Side-chain variants of a minibinder against RAN guanine nucleotide release factor

A phenylalanine on a loop of the target, eumetazoan RAN guanine nucleotide release factor, is the most distinctive residue of this site. The rest includes strands with several aliphatic side chains, an acidic patch and a loop arginine. All structures and binding effects described here are computed, and none has been measured.

The target sequence is: MDSSGGQPLFGGAFSAHLPPASVDVSELRQVPDNQEVFVHPSTDQSVIVELLEYQAGVPDDSAARHHFEDLAGSAAGSEVLSQEPLAPQLLALTGCRSAWCLTARQLVAKFNEEAQNEVRLHLALLRLPQHHTDLLLSFNHPTHIHPLSSSATAPHASSGPSPAPWTVDDFTTLVCSLRLLDPSIFG

The starting minibinder, 65 residues long, is: RRRIVVERRGGRFVVYYDDDPEDEEDEEARQIAEYLNSDEFKERFGDNPSYRTIFQQLVLVFLLR

Backbone model:
Amino acid sequence: MDSSGGQPLFGGAFSAHLPPASVDVSELRQVPDNQEVFVHPSTDQSVIVELLEYQAGVPDDSAARHHFEDLAGSAAGSEVLSQEPLAPQLLALTGCRSAWCLTARQLVAKFNEEAQNEVRLHLALLRLPQHHTDLLLSFNHPTHIHPLSSSATAPHASSGPSPAPWTVDDFTTLVCSLRLLDPSIFG
Amino acid sequence: RRRIVVERRGGRFVVYYDDDPEDEEDEEARQIAEYLNSDEFKERFGDNPSYRTIFQQLVLVFLLR
């Protein structure tokens, strides 16, 4: 579809408005076939879009927490801060039967470092039981970088203006703009 | 462009680049393998974490600078 401003995801089966200046991580690392991963070029921010198997045994109002707990593992310092329903009328994604946003915090250290950074995680879970899919979007938003972390001393490109950090509004735009263009991706 | 691949072999994780799968001595690949094989990682995520979990941890731990 020639929609104005959307970027193709999953080979064009979806489109969405990515945050500005997104860098596609598949150019750096192998990304699982069910994920699209983008990073901000000059901050430690990332967004991830995932096509997950629908967890039919999990009620809609606890499914976002279920998925958060699965990805967080047994981590000290992780904590759900809020869960809110998202009105399906705000979404470009048709057929969404349930939508929830979850905010959490995690403490994350760089490899071989003891200094921990606080990362605010924003999740949006869009359930498509008719397609056997839990569609999960996430935004990793570092909110405090420990002064001793290597993240605090990371080099910045100084030869031009750095793109503005992403905001929760940029993530909301991504979530609400997501569209299904080719349902055959669900097989 | 090169991509890092993570595989399970005999209860361990092996990490290499897709354009040179025999170069497990690359420093970044070695650090990723050391992290994934660590006792801390096994305690947090068990012995058989999904590839989804692994890749998200790589983003947080290594790409967050």

In the starting design, the binder's first helix lies against that phenylalanine, target F111, and its second helix meets target A72 to S74. Its third helix crosses the target's strands and leads into a C-terminal loop near target D44. Each mutant is made from the running best, initially this design, and compared with it.

Given L to A at position 64, the mutant is expected to roughly equal the running best in binding the target. In the binder's terminal loop, leucine rests against target D44 while its backbone hydrogen-bonds to target K110 and S151. Alanine keeps only the D44 contact, but the backbone of binder L63 takes up a bond to K110, which may compensate. The mutation is not kept.

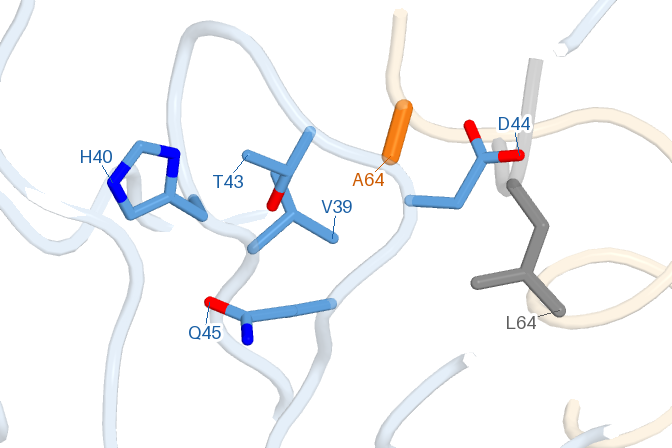
L to A at position 64, with the old binder laid onto the new pose, showing the old side chain in gray, the new one in orange and target V39, H40, T43, D44 and Q45 in blue. In every panel, a dashed line is a polar contact in that particular model; the text counts only contacts that most of the models share.

L to A at position 60 is expected to weaken the complex with the target. This third-helix leucine sits against target V108 and N140, and with alanine the binder cannot be placed reliably. A methyl group is probably too short to cover that part of the strands, and leucine stays.

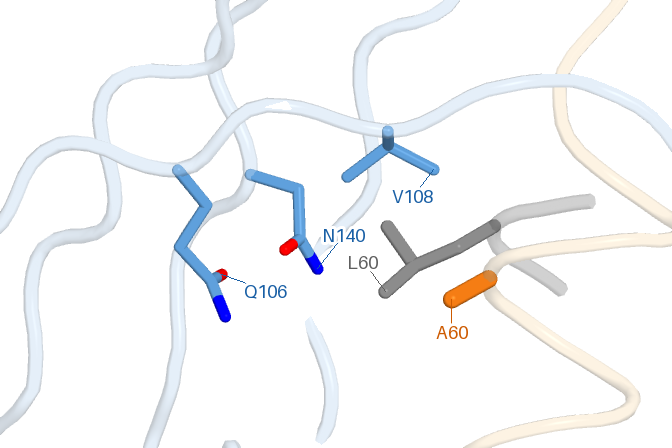
L to A at position 60, beside target Q106, V108 and N140.

Once Y to D at position 51 is introduced, the predicted interaction with the target persists largely unaltered. The third-helix tyrosine leans on target P32, whereas aspartate finds no lasting partner, and binder Q56 loses its hydrogen bond to target E50. The ring appears to contribute little, and the running best is unchanged.

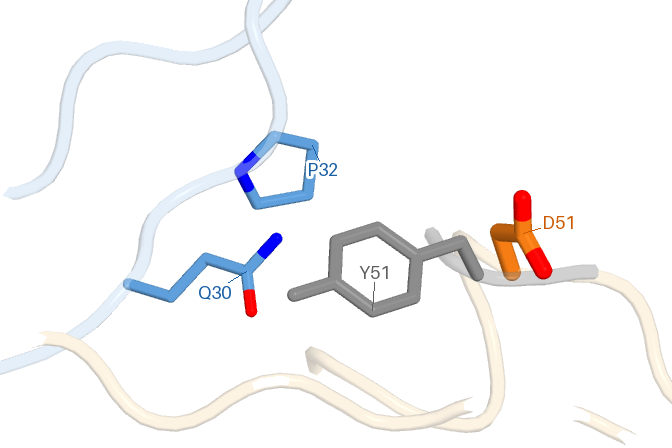
Y to D at position 51, with target Q30 and P32.

Given E to H at position 43 and R to H at position 65, the mutant is expected to bind about as well as the running best. Either residue at 43, in the second helix, only grazes target S74. At the binder's C terminus, a salt bridge to target D44 gives way to faint contact with target P41, T43 and D44, suggesting that this charge pair is dispensable. Neither mutation is retained.

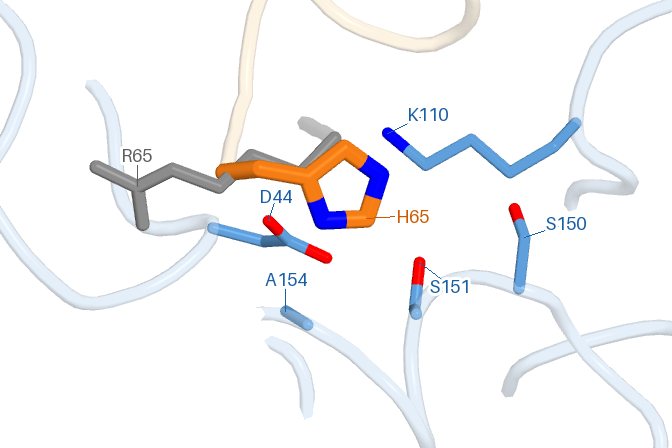
R to H at position 65, with the old binder superposed on the new pose, near target D44, K110 and S151.

Together, R to I at position 52 and F to L at position 62 are expected to weaken the complex. Binder R52, in the third helix, forms salt bridges with target E50 and D70 and lies along target L52 and L71, while binder F62, in the terminal loop, meets target F111. The mutant has no dependable bound arrangement. Loss of the charge, the ring or both could be responsible, and the pair is dropped.

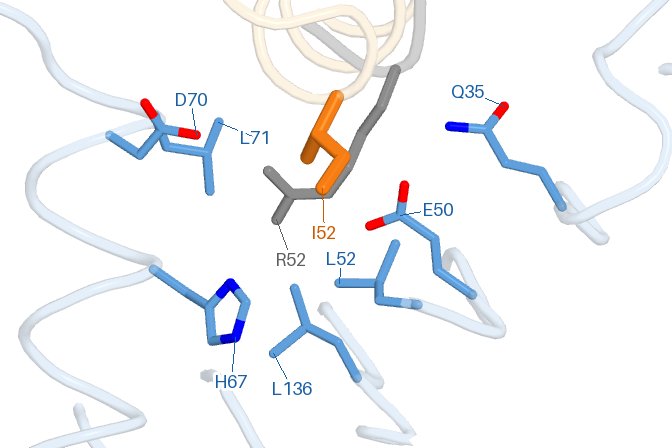
R to I at position 52, among target E50, L52, H67, D70 and L71.

Once I to E at position 4 is introduced, modelled binding stays about the same. Isoleucine, on the binder's first strand, just brushes target R29 and Q30, while glutamate lies against R29 and forms a salt bridge with it. The cost of drawing these charges out of water may offset their attraction. Isoleucine remains.

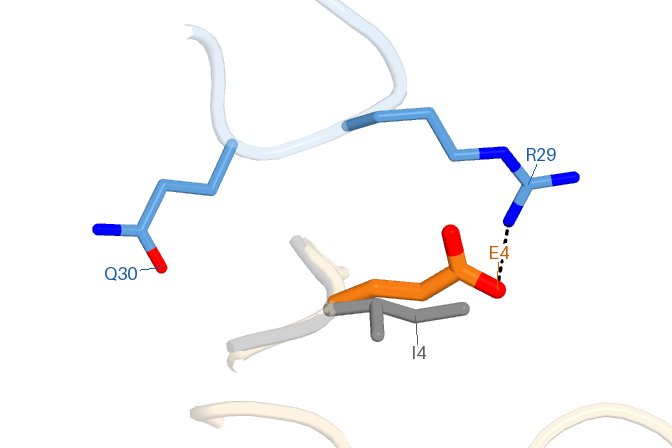
I to E at position 4, next to target R29 and Q30.

Given F to L at position 55 and F to Y at position 62, the mutant is expected to fall short of the running best in binding the target. Binder F55, in the third helix, covers the nonpolar target residues V31, P32 and V37. Leucine offers them a smaller surface, and tyrosine adds a hydroxyl to the ring beside target F111. The mutant's placement is too uncertain to show which change matters, and neither is kept.

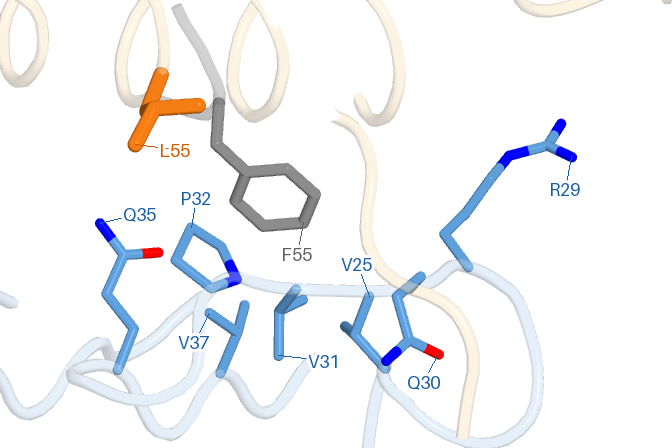
F to L at position 55, with target V31, P32, Q35 and V37.

F to S at position 45 is expected to loosen the complex. The second-helix phenylalanine lies over target A72 and G73, small residues that let a flat ring approach the backbone. A short, polar serine presumably cannot supply that cover, and no well-defined complex emerges. Phenylalanine is retained.

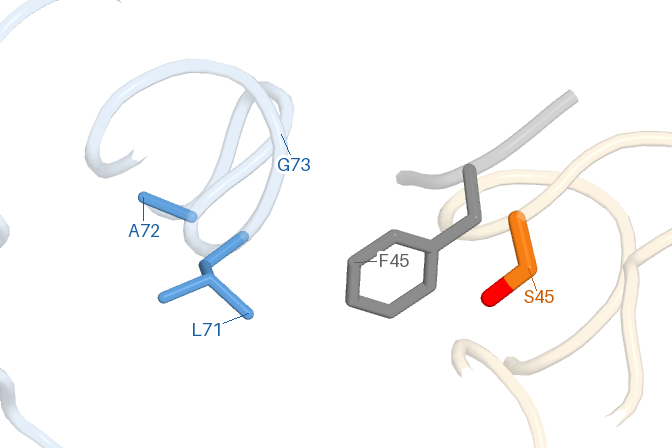
F to S at position 45, beside target L71, A72 and G73.

Once R to S at position 52 is introduced, the predicted interaction strengthens. Serine gives up arginine's salt bridges and nonpolar contacts for a hydrogen bond to target E50, and binder Y51 leaves target P32. New hydrogen bonds join the binder E43 backbone to target S74, binder Q56 to target S138, and binder Q57 to the backbone of target L71. In this background, the smaller residue may let the helices settle differently. This mutant becomes the running best.

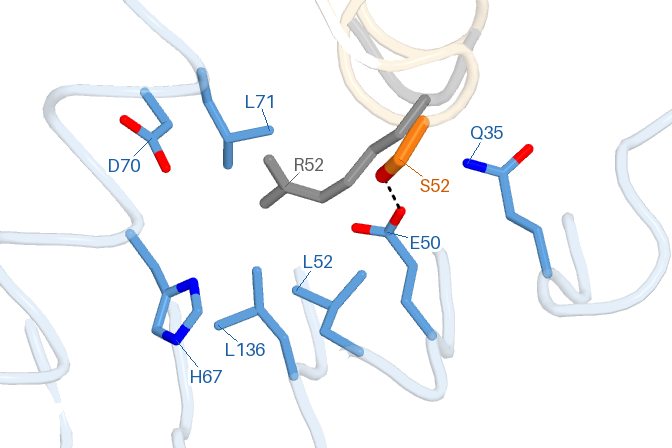
R to S at position 52, among target E50, L52, D70 and L71.

Given L to A at position 60, now alongside binder S52, the mutant is expected to fall far short of the running best in binding. Leucine still contacts target V108 and N140, and shortening it again leaves the binder without a reliable position. A loss in both backgrounds suggests that this leucine is an anchor, and it stays.

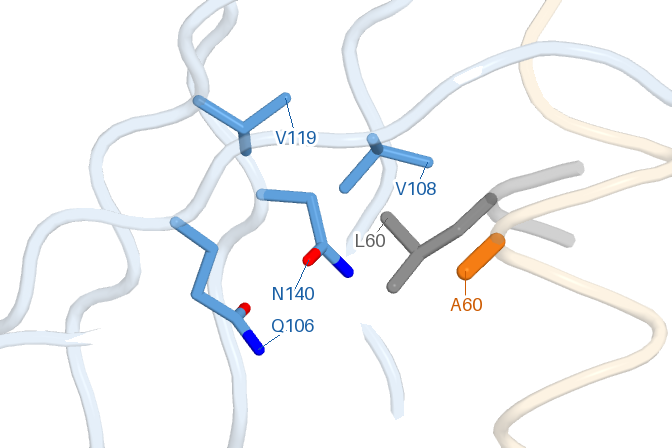
L to A at position 60, with target Q106, V108, V119 and N140.

Y to I at position 35 is expected to weaken the complex greatly. The first-helix tyrosine presses against target F111, and the isoleucine mutant yields no trustworthy bound structure. A branched aliphatic side chain may be a poor substitute for contact between rings, although an effect on the binder's own fold is also possible. The mutation is discarded.

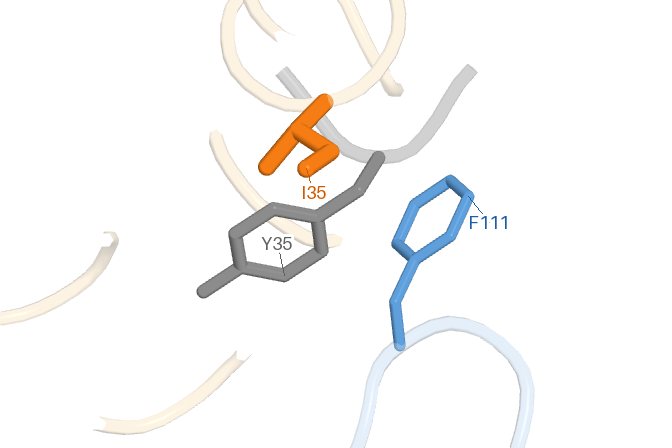
Y to I at position 35, next to target F111.

Once L to P at position 63 is introduced, the modelled interaction grows stronger. Leucine touches target R29, whereas proline lies against target D44 and K110, and the terminal loop rearranges. Binder V61 gains a backbone-to-backbone hydrogen bond with target F111, the binder F62 backbone bonds to target R29, and binder L64 moves from target D44 and K110 to target V25. Binder R65 loses a backbone bond to target D44. Proline's restricted backbone plausibly favors this new path, and the mutation is carried forward.

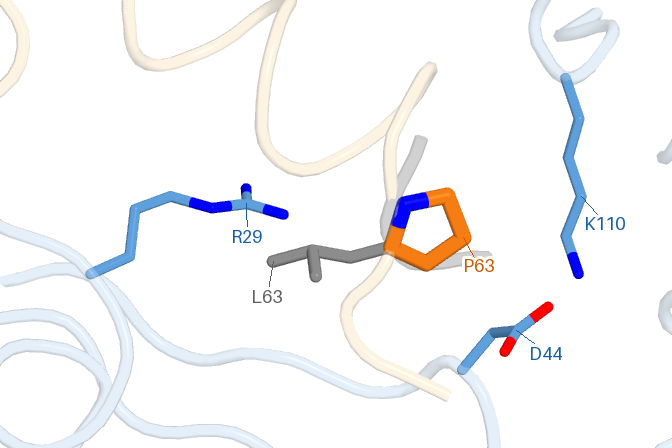
L to P at position 63, with target R29, D44 and K110.

Given P to D at position 63, the mutant is expected to bind less well than the running best. Aspartate hydrogen-bonds to target H156 but abandons target D44 and K110. Binder F62 loses its bond to target R29, and binder L64 leaves target L28. Binder R65 shifts from target S42 to P41, and the binder L60 backbone gains a bond to target K110. Greater flexibility, or a negative charge near target D44, could explain the decline. Proline stays.

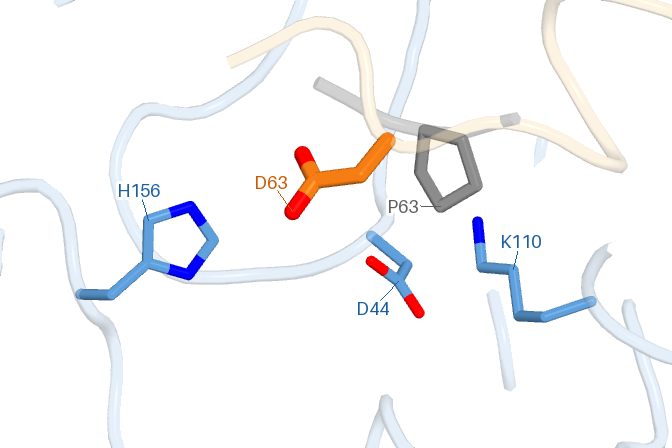
P to D at position 63, with target D44, K110 and H156.

S to R at position 52 combined with F to T at position 55 is expected to strengthen the complex. The restored arginine pairs with target E50 and D70, lies along target L52 and L71, and bonds to the backbone of target H67. Threonine exchanges phenylalanine's contact with target P32 for packing and a hydrogen bond with target Q35.

Elsewhere, binder I4 gains a backbone pairing with target L28, and binder L58 meets target R29. Binder Q56 trades target I48 and E50 for a bond to target N140, while binder Q57 releases target L71. Since serine is preferred at 52 when 55 is phenylalanine, arginine may fit better beside a small neighbor one helical turn away, but neither mutation is isolated here. Both enter the running best.

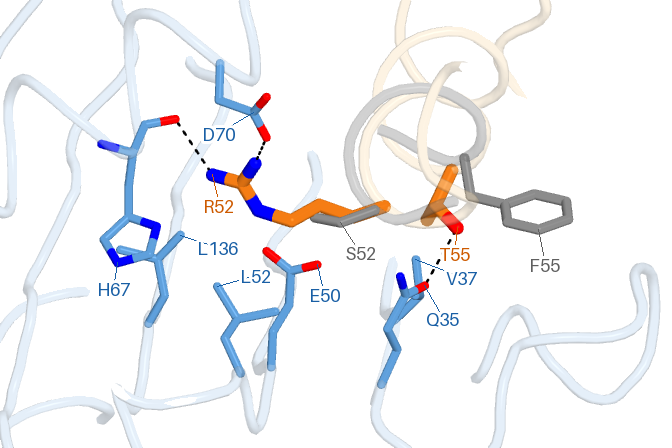
S to R at position 52 and F to T at position 55, among target Q35, V37, E50, H67 and D70.

Once L to Y at position 60 and V to A at position 61 are introduced, the predicted interaction weakens sharply. At this end of the third helix, tyrosine keeps target V108, loses N140, spreads over target D44, A109, K110 and V119, and hydrogen-bonds to target N117. Alanine preserves the backbone bond to target F111 but not valine's packing against K110 and F111. Binder R52 also loses its salt bridge to target E50 and its bond to target H67. The bulky ring may displace the helix, or the missing valine contacts may matter more. Neither mutation is kept.

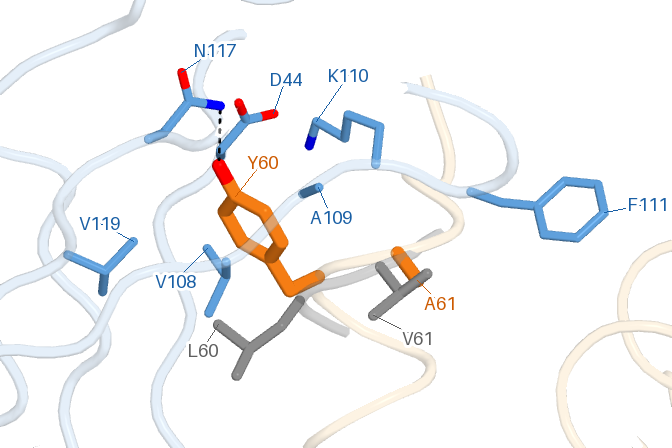
L to Y at position 60 and V to A at position 61, near target D44, V108, K110, F111 and N117.

Given R to L at position 44, the mutant is expected to bind on a par with the running best. This second-helix residue loses its hydrogen bond to the target A72 backbone but retains backbone pairing with target S74 and contact with target A75, neither of which seems to need arginine. New bonds from binder T53 to target L71 and from binder Q56 to target Q106 may also compensate. The running best keeps arginine.

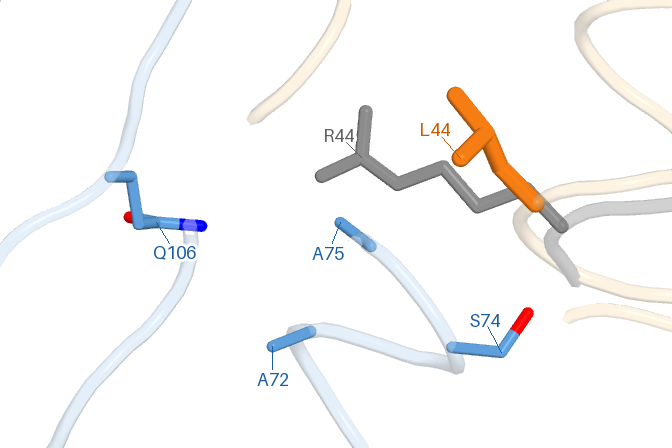
R to L at position 44, with target A72, S74, A75 and Q106.

I to L at position 4 together with Y to D at position 51 is expected to tighten the complex. Leucine maintains the strand's backbone bonds to target L28 and Q30 and adds packing against target R29, which binder L58 no longer supplies. Aspartate sits against target P32, which tyrosine only skims in this background. Aspartate alone makes little difference in the starting design, hinting at a role for leucine, but the surroundings have changed and the credit cannot be divided. Both mutations are kept.

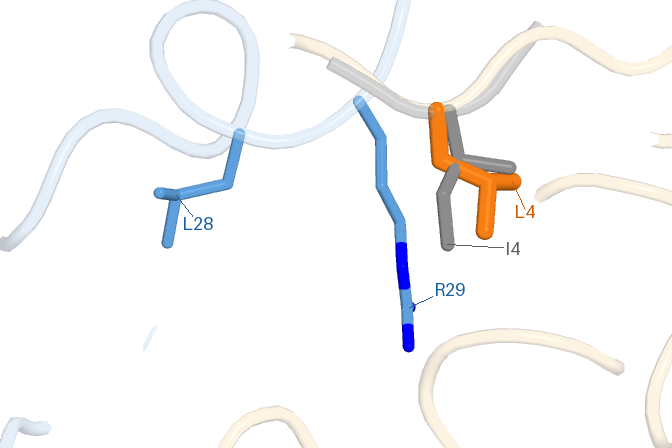
I to L at position 4, beside target L28 and R29.

This mutant is the best design overall and is predicted to bind far better than the start, with a confidently modelled interface. Its net changes are I to L at position 4, Y to D at position 51, F to T at position 55 and L to P at position 63.

Its sequence is: RRRLVVERRGGRFVVYYDDDPEDEEDEEARQIAEYLNSDEFKERFGDNPSDRTITQQLVLVFPLR

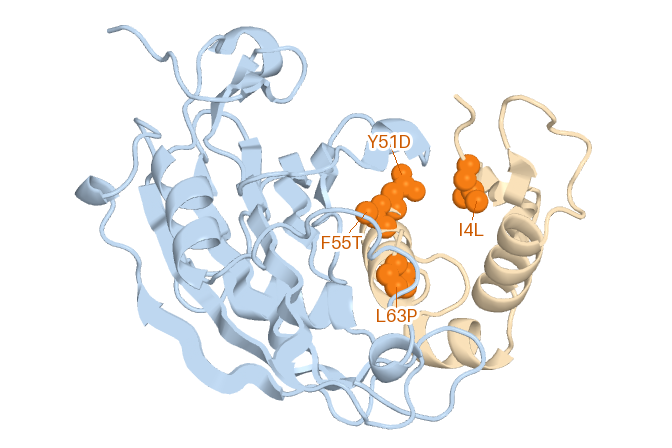
The whole final complex, with the target in pale blue, the binder in pale orange and the side chains that differ from the start as orange spheres.

Against this target, the predictions favor a binder with leucine at 60 against target V108 and N140, and aromatic rings at 35 against target F111 and at 45 over target G73. Binder V61 and F62 also flank target F111 and seem worth preserving, although the evidence comes only from paired mutations. Proline is favored at 63, where it appears to present the neighboring backbone to target F111 and R29.

At the acidic patch of target E50 and D70, the predictions favor arginine at binder position 52 combined with a small, polar threonine at 55, or serine at 52 if 55 remains phenylalanine. They also favor leucine at 4 together with aspartate at 51, along target L28 to P32. Binder positions 43, 44, 64 and 65 tolerate the substitutions tried, though 64 and 65 are tested only before the loop rearranges. The changes to avoid, as predicted, are alanine at 60, isoleucine at 35, serine at 45, aspartate in place of proline at 63, and the binder pairs I52 with L62, L55 with Y62, and Y60 with A61.